Side-chain recognition between a minibinder and a MarR family regulator

Target, a DNA-binding MarR family transcriptional regulator from Thermomonospora: MTRTRTFGGPGISPGYLLWRATLRWQRRVTMALKPLGLTYVQYVLLEGLWRFDAQGRCPSQRELADQAATDVMMTSQVVRVLADKGLLRRAVDPRDARKRVLTITPEGRELAERAMEVVAGADDDYFGGVGDRRALLALLGRLAFPGERGRARDGGGPAAR

Starting minibinder, 89 residues: MSRRELSPEELQRLLASLTEEELRRAADEFVRNNPEFPRELVLERFRFMKAMARRRSPRSRAYFASLRRRYPEAYREISEIVARVLARR

In silico complex, binder last:
């Protein structure tokens, strides 16, 4: 059955291409992380925690899941695995004793940084054939970070009224 | 005359010193010159670069050398922006 609203070339869906490219990319990243003992989701959450730490922040598990765009139940399972590996700890928020937050350990920080280097190499390999990488980054960035425009459309908050 | 470009060590040192307000100003200036990039993405990248710069590890030094090699035009622009933001102190 032919799609009536397909864009580009011979009627190929951009969404299909995005999905297929994402799966291929994720497979390559997963293979690159394997020698470090990290799954893809473990890397995503550890790197996310590293970013919070670099900002001087200790996120809740919910905040980490939101940043990483990962399922809440999966996030909980993976955080336990990372804690068992000594890469993060649960702690009390120093600004609010009733709040539980996550902190990265020195071992977690080192592994996150090594993993980021490995993923950067996989990115180079995967995207190395794309001629205009700047344009690709700009287009993907608009999709991933829709900004005020996407916010107004999705939210429908007071400013939209 | 070529524009002054910071060495990887100089850029790392200056980035590590930026305040959050200065990072926001740097991101705003970059977006002004490159409006195709979302501001949120650019700001996140400046925060990442500061985070990497502050680690002062062999990996962080290699990151900045690689950034210069892989993205020379962006590297030069980032260097100029960081220098301008700090000049306003």
């Amino acid at each position: 059955m032919t799609r009536t609203r397909t864009f580009g070339g011979p009627g190929i869906s951009p969404g299909y291409l995005l999905w297929r490219a994402t799966l291929r990319w994720q497979r390559r990243v997963t293979m690159a992380l394997k020698p470090l003992g990290l799954t893809y989701v473990q890397y995503v959450l550890l790197e996310g925690l590293w970013r919070f730490d670099a900002q001087g922040r200790c996120p809740s598990q919910r905040e980490l899941a939101d940043q990483a765009a990962t399922d809440v139940m999966m996030t909980s399972q993976v955080v336990r695995v990372l804690a068992d590996k000594g890469l993060l700890r649960r702690a009390v928020d120093p600004r609010d004793a009733r709040k539980r937050v996550l902190t990265i350990t020195p071992e977690g920080r080192e592994l996150a940084e090594r993993a980021m280097e490995v993923v950067a190499g996989a990115d180079d390999d995967y995207f190395g054939g794309v001629g205009d990488r700047r344009a690709l980054l700009a287009l993907l960035g608009r999709l991933a970070f829709p900004g005020e425009r996407g916010r107004a459309r999705d939210g429908g908050g007071p400013a939209a009224r | 005359m070529s524009r002054r470009e910071l060495s990887p060590e100089e850029l790392q040192r200056l980035l590590a010193s930026l305040t959050e307000e200065e990072l926001r100003r740097a991101a705003d200036e970059f977006v002004r010159n490159n409006p195709e990039f979302p501001r949120e993405l650019v700001l996140e990248r400046f925060r990442f670069m500061k985070a990497m710069a502050r680690r002062r590890s062999p990996r962080s030094r290699a990151y900045f050398a690689s950034l210069r090699r892989r993205y020379p035009e962006a590297y030069r622009e980032i260097s100029e922006i960081v220098a301008r933001v700090l000049a306003r102190r």

The site is largely helical and mixes nonpolar patches with charged side chains. A binder loop lies across target Arg134, Leu137, Ala138, Gly141 and Arg142. The binder's third helix meets target Phe145, Trp50, Arg51 and Met116, while its fourth faces an acidic stretch that includes target Glu113, Glu117 and Asp124.

All structures and binding outcomes here are a computer model's predictions, not measurements. Each step makes replacements in the incumbent, the best design so far, and is judged against it.

1. Leu41Phe/Ala62Arg alters a leucine resting on target Phe145 and a fourth-helix alanine with no stable contact. Predicted affinity increases, and both replacements are carried forward. Phe41 still meets Phe145, and Arg62 forms a salt bridge with target Glu117. Aromatic packing and charge pairing are both plausible contributors, but their effects cannot be separated.

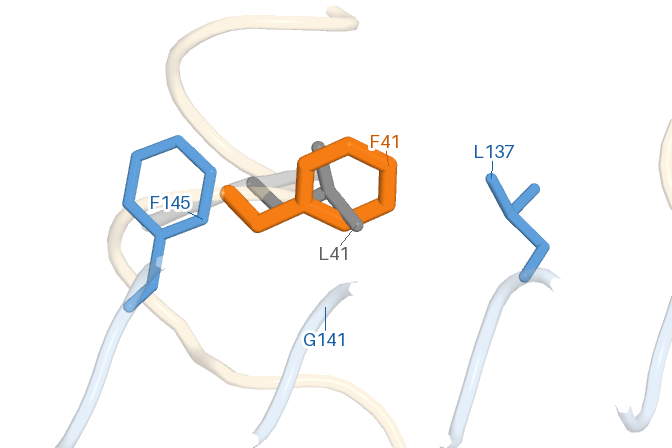
Leu41Phe beside target Leu137, Gly141 and Phe145, with the old side chain gray, the new one orange and target residues blue. Throughout, dashed lines are the polar contacts of just the one model drawn; a bond that most other predictions lack is treated as absent in the text.

2. Asn34Tyr replaces a loop residue that hydrogen-bonds to target Arg134. The variant scores far below the incumbent. Tyr34 lies against target Arg134 and Leu137, but the binder shifts: its Glu36 trades a salt bridge with Arg134 for one with target Arg142, and its Phe37 leaves target Arg134 and Ala138. The bulky ring probably displaces its neighbors.

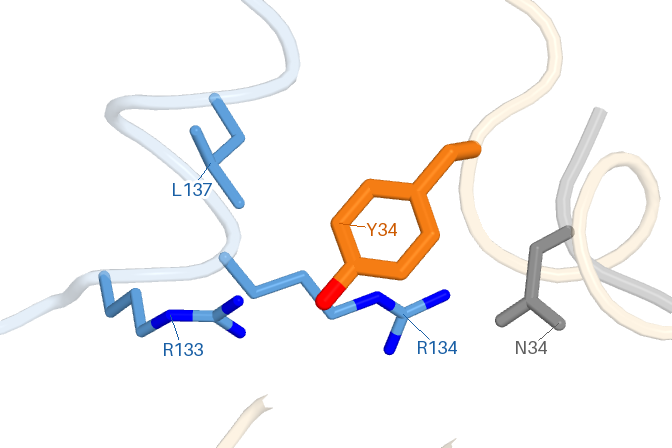
Asn34Tyr with target Arg133, Arg134 and Leu137.

3. Glu36Tyr/Arg70Trp changes a loop glutamate that pairs with target Arg134 and touches Ala138, and a fourth-helix arginine lying against target Asp124. The predicted effect is negative. Tyr36 meets target Ala138 and Arg142, while Trp70 hydrogen-bonds to target Glu117 and covers Ala120, Gly121 and Asp124. The pose moves, however, and these gains apparently fail to repay the lost salt bridge and the dislodging of binder Phe37.

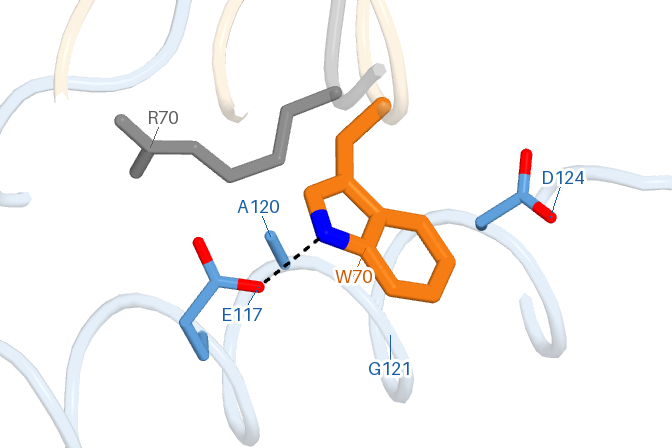
Arg70Trp with target Glu117, Ala120, Gly121 and Asp124, the old binder superimposed on the new pose.

4. Pro38Leu exchanges a loop proline that sits against target Gly141, Arg142 and Phe145. Predicted affinity is essentially unchanged, and the incumbent stays. Leu38 retains the latter two contacts and reaches target Gly147, suggesting that either nonpolar side chain can cover this surface.

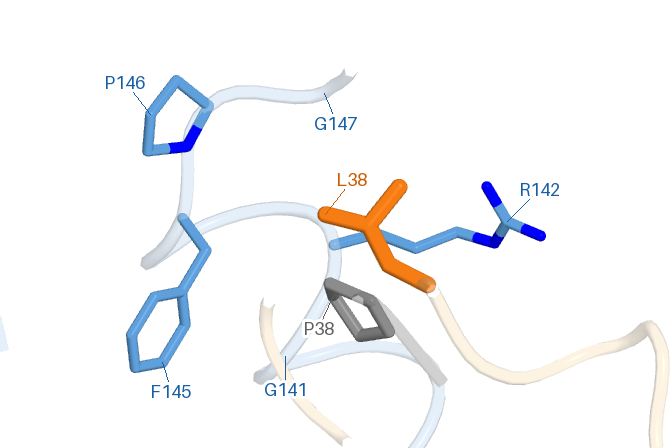
Pro38Leu with target Gly141, Arg142, Phe145, Pro146 and Gly147.

5. Glu36Asp/Phe37Tyr shortens the acid paired with target Arg134 and adds a hydroxyl to the ring lying on target Arg134, Leu137 and Ala138. This design scores below the incumbent. Tyr37 preserves the packing and hydrogen-bonds to the Arg134 backbone, but Asp36 loses the salt bridge and only grazes the target. Insufficient reach is a likely cause, although the hydroxyl may also carry a cost.

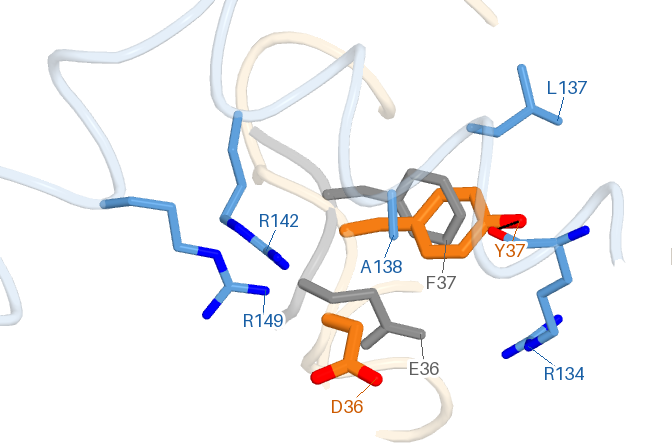
Glu36Asp/Phe37Tyr with target Arg134, Leu137, Ala138 and Arg142.

6. Arg55Gly removes a third-helix side chain that pairs with target Glu113 and lies against the like-charged target Arg109. The predicted effect is neutral, so Arg55 remains. Gly55 makes no lasting contact. The arginine's attractions and repulsion may roughly cancel, which would explain how a well-connected residue can be dispensable.

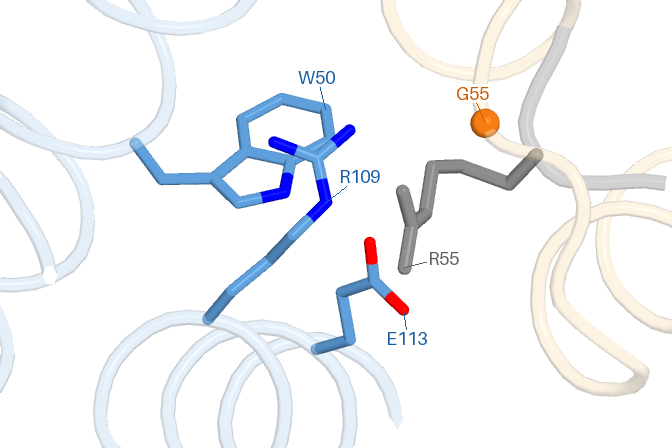
Arg55Gly with target Trp50, Arg109 and Glu113.

7. Arg59Tyr replaces a fourth-helix arginine that forms salt bridges with target Glu110 and Glu117 and touches Glu113 and the positive Arg114. The variant scores above the incumbent and takes its place. Tyr59 lies on target Glu113, Met116 and Glu117, and binder Ser57 gains a hydrogen bond to Glu113. Ring packing and relief of repulsion probably outweigh the lost salt bridges.

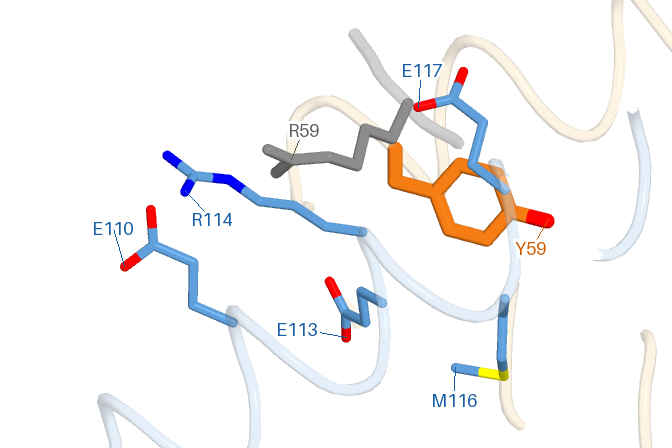
Arg59Tyr with target Glu110, Glu113, Arg114, Met116 and Glu117.

8. Phe48Leu/Arg70Phe alters a third-helix ring that spans target Trp50, Arg51 and Met116, and an arginine now close to target Arg133. Predicted affinity decreases. Leu48 reaches only Arg51, and Phe70 finds no consistent partner. Reduced nonpolar coverage at position 48 is a reasonable explanation, though neither replacement is tested alone.

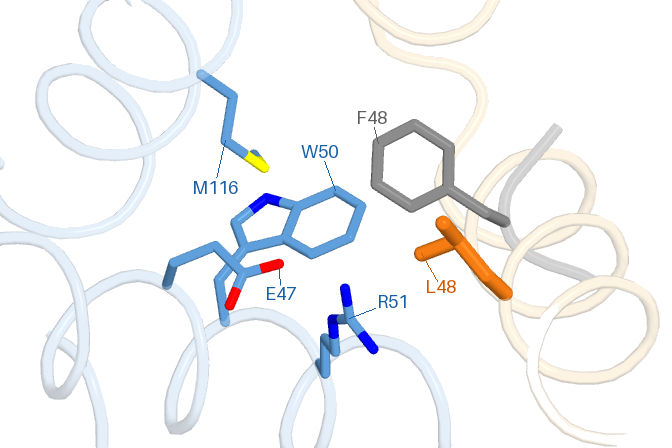
Phe48Leu with target Glu47, Trp50, Arg51 and Met116.

9. Phe41Lys/Arg70Lys puts lysines in place of the ring on target Phe145 and the arginine near target Arg133. The predicted effect is strongly negative. The binder cannot be placed reliably, so there are no new contacts to interpret. On chemical grounds, a charge facing Phe145 is more suspect than an exchange of one basic residue for another.

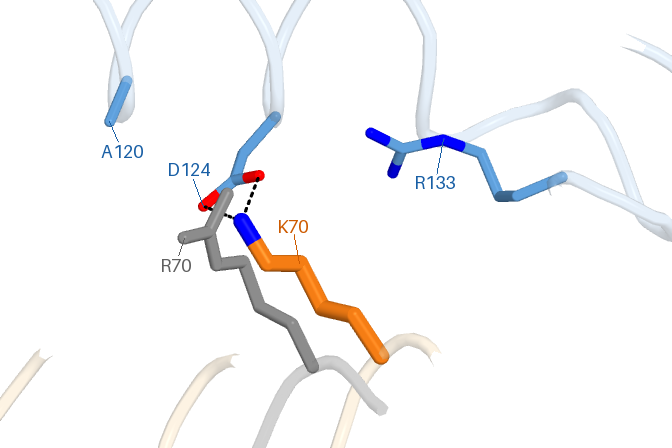
Arg70Lys with target Ala120, Asp124 and Arg133.

10. Glu36Thr/Arg70Ala replaces the glutamate that pairs with target Arg134 and also contacts Ala138 and Arg142, and truncates the arginine near target Arg133. The result scores below the incumbent. Both new side chains merely brush the target. Binder Glu77 now pairs with Arg134, but neither this nor the removal of a like charge near Arg133 seems to offset what is lost.

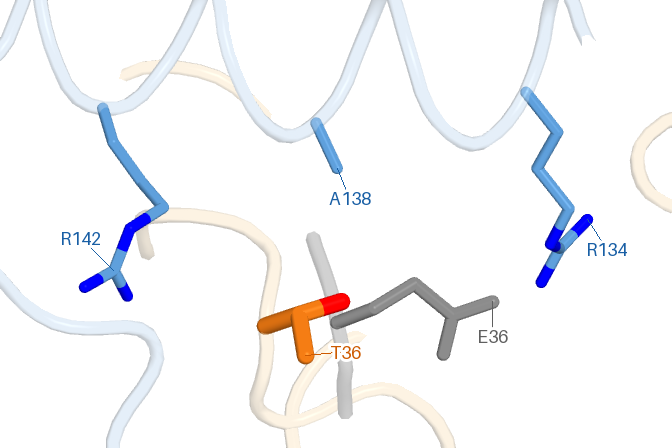
Glu36Thr with target Arg134, Ala138 and Arg142.

11. Glu36Gln/Phe37Leu neutralizes the partner of target Arg134 and removes the ring from target Arg134, Leu137 and Ala138. A decrease in predicted affinity follows. Gln36 keeps the contact with Ala138 and a backbone hydrogen bond with target Arg142, but has no salt bridge, while Leu37 touches only Ala138. Lost charge, lost packing or both could be responsible.

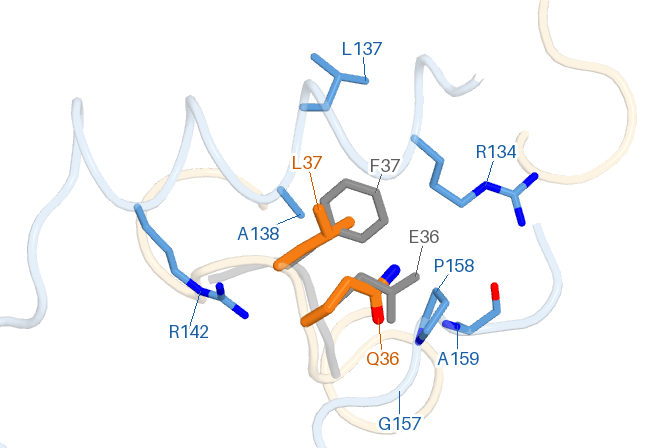
Glu36Gln/Phe37Leu with target Arg134, Leu137, Ala138 and Arg142.

12. Glu40Gln/Glu44Asp modifies two third-helix acids, the first touching target Phe145 and the second paired with target Arg51. The variant scores about level with the incumbent and is not retained. Gln40 stays on Phe145, and Asp44 keeps the salt bridge while also touching that ring. The replacements are probably tolerated because both original interactions survive.

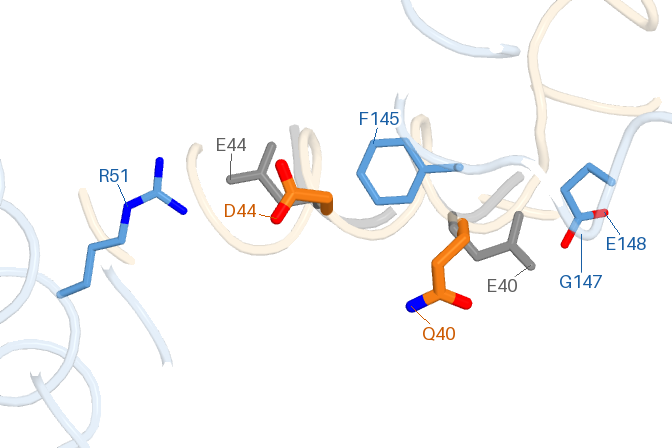
Glu40Gln/Glu44Asp with target Arg51, Phe145, Gly147 and Glu148.

13. Arg54Val/Ser66Lys changes residues in the third and fourth helices, neither in regular contact with the target. The predicted effect is positive, and this design becomes the incumbent. Val54 only skims target Ala54, whereas Lys66 forms a salt bridge with target Asp124. The new charge pair is the more visible explanation, but a contribution from the valine cannot be excluded.

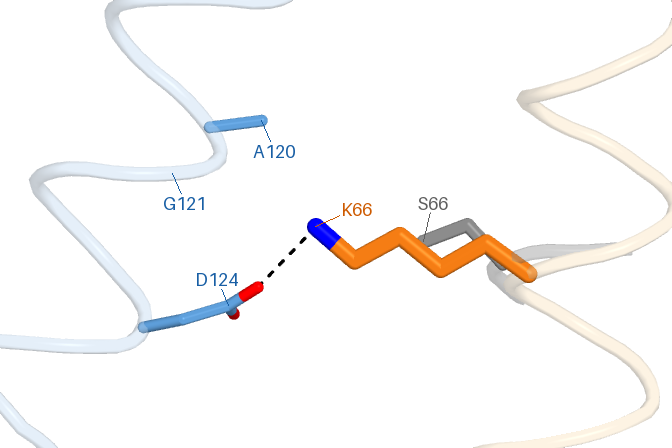
Ser66Lys with target Ala120, Gly121 and Asp124.

14. Arg55Ser/Tyr59Asn shrinks an arginine that now touches target Trp50 and Arg109 and pairs with Asp53, along with the tyrosine on target Glu113, Met116 and Glu117. Predicted affinity decreases. Ser55 hydrogen-bonds to Glu113 and Asn59 to its backbone, but position 59 no longer reaches Met116. Since glycine is tolerated at position 55 in step 6, losing the ring is the likelier cause, although Arg55 has partly different partners here.

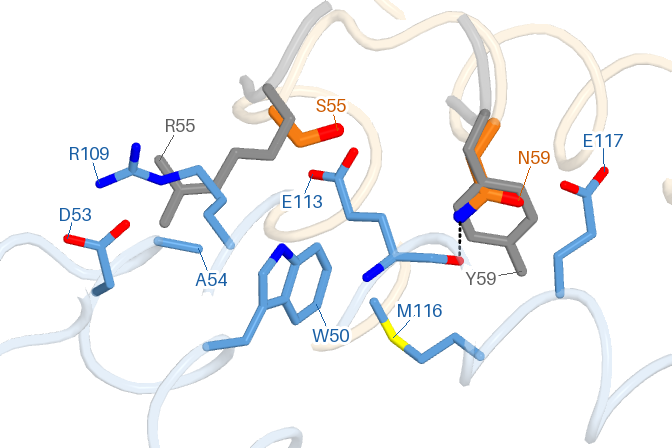
Arg55Ser/Tyr59Asn with target Trp50, Asp53, Arg109, Glu113, Met116 and Glu117.

15. Asn34Ala removes the loop amide that hydrogen-bonds to target Arg134. Predicted affinity holds about steady, and the incumbent is kept. Ala34 has only marginal contact with Arg134, which gains a salt bridge from binder Glu77. The hydrogen bond appears dispensable or replaceable, pointing to bulk as the difficulty in step 2.

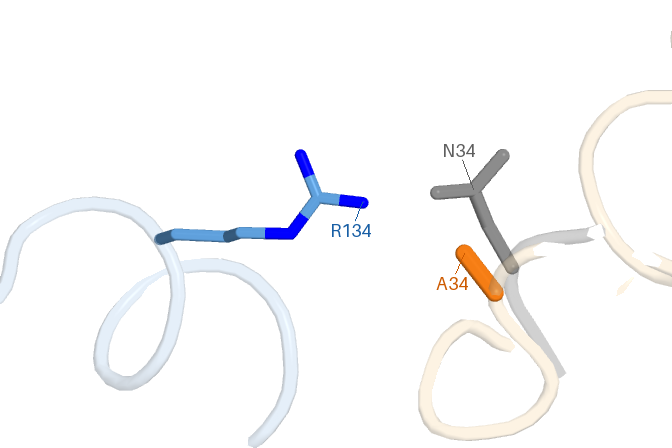
Asn34Ala with target Arg134.

The best design overall comes from step 13. It carries Leu41Phe/Arg54Val/Arg59Tyr/Ala62Arg/Ser66Lys, scores far above the starting binder and has a confidently predicted interface.

Final sequence: MSRRELSPEELQRLLASLTEEELRRAADEFVRNNPEFPREFVLERFRFMKAMAVRRSPYSRRYFAKLRRRYPEAYREISEIVARVLARR

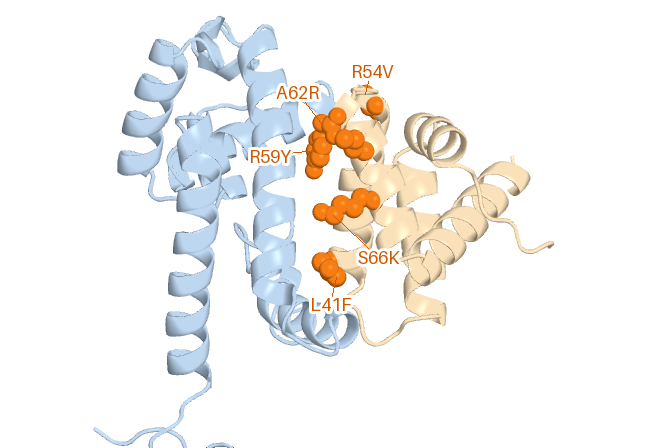
The final complex, with the target pale blue, the binder pale orange and side chains that differ from the start as orange spheres.

For this target, the predictions favor aromatic side chains on the nonpolar patches: binder Phe37 on target Leu137 and Ala138, Phe41 on target Phe145, Phe48 across target Trp50 and Met116, and Tyr59 beside that same methionine. Around them they favor complementary charges with enough reach: binder Glu36 for target Arg134, Arg62 for target Glu117 and Lys66 for target Asp124. Of these preferences, only Tyr59 rests on a single replacement, and the others are inferred from pairs.

Binder positions 38, 40 and 44 tolerate the replacements tried, as does position 55 when changed alone. The predictions argue against a bulky ring at position 34, against shortening or neutralizing Glu36, and against exchanging the interface rings for smaller or charged side chains. Added contacts are not favored when they come at the price of unseating the binder loop around Phe37.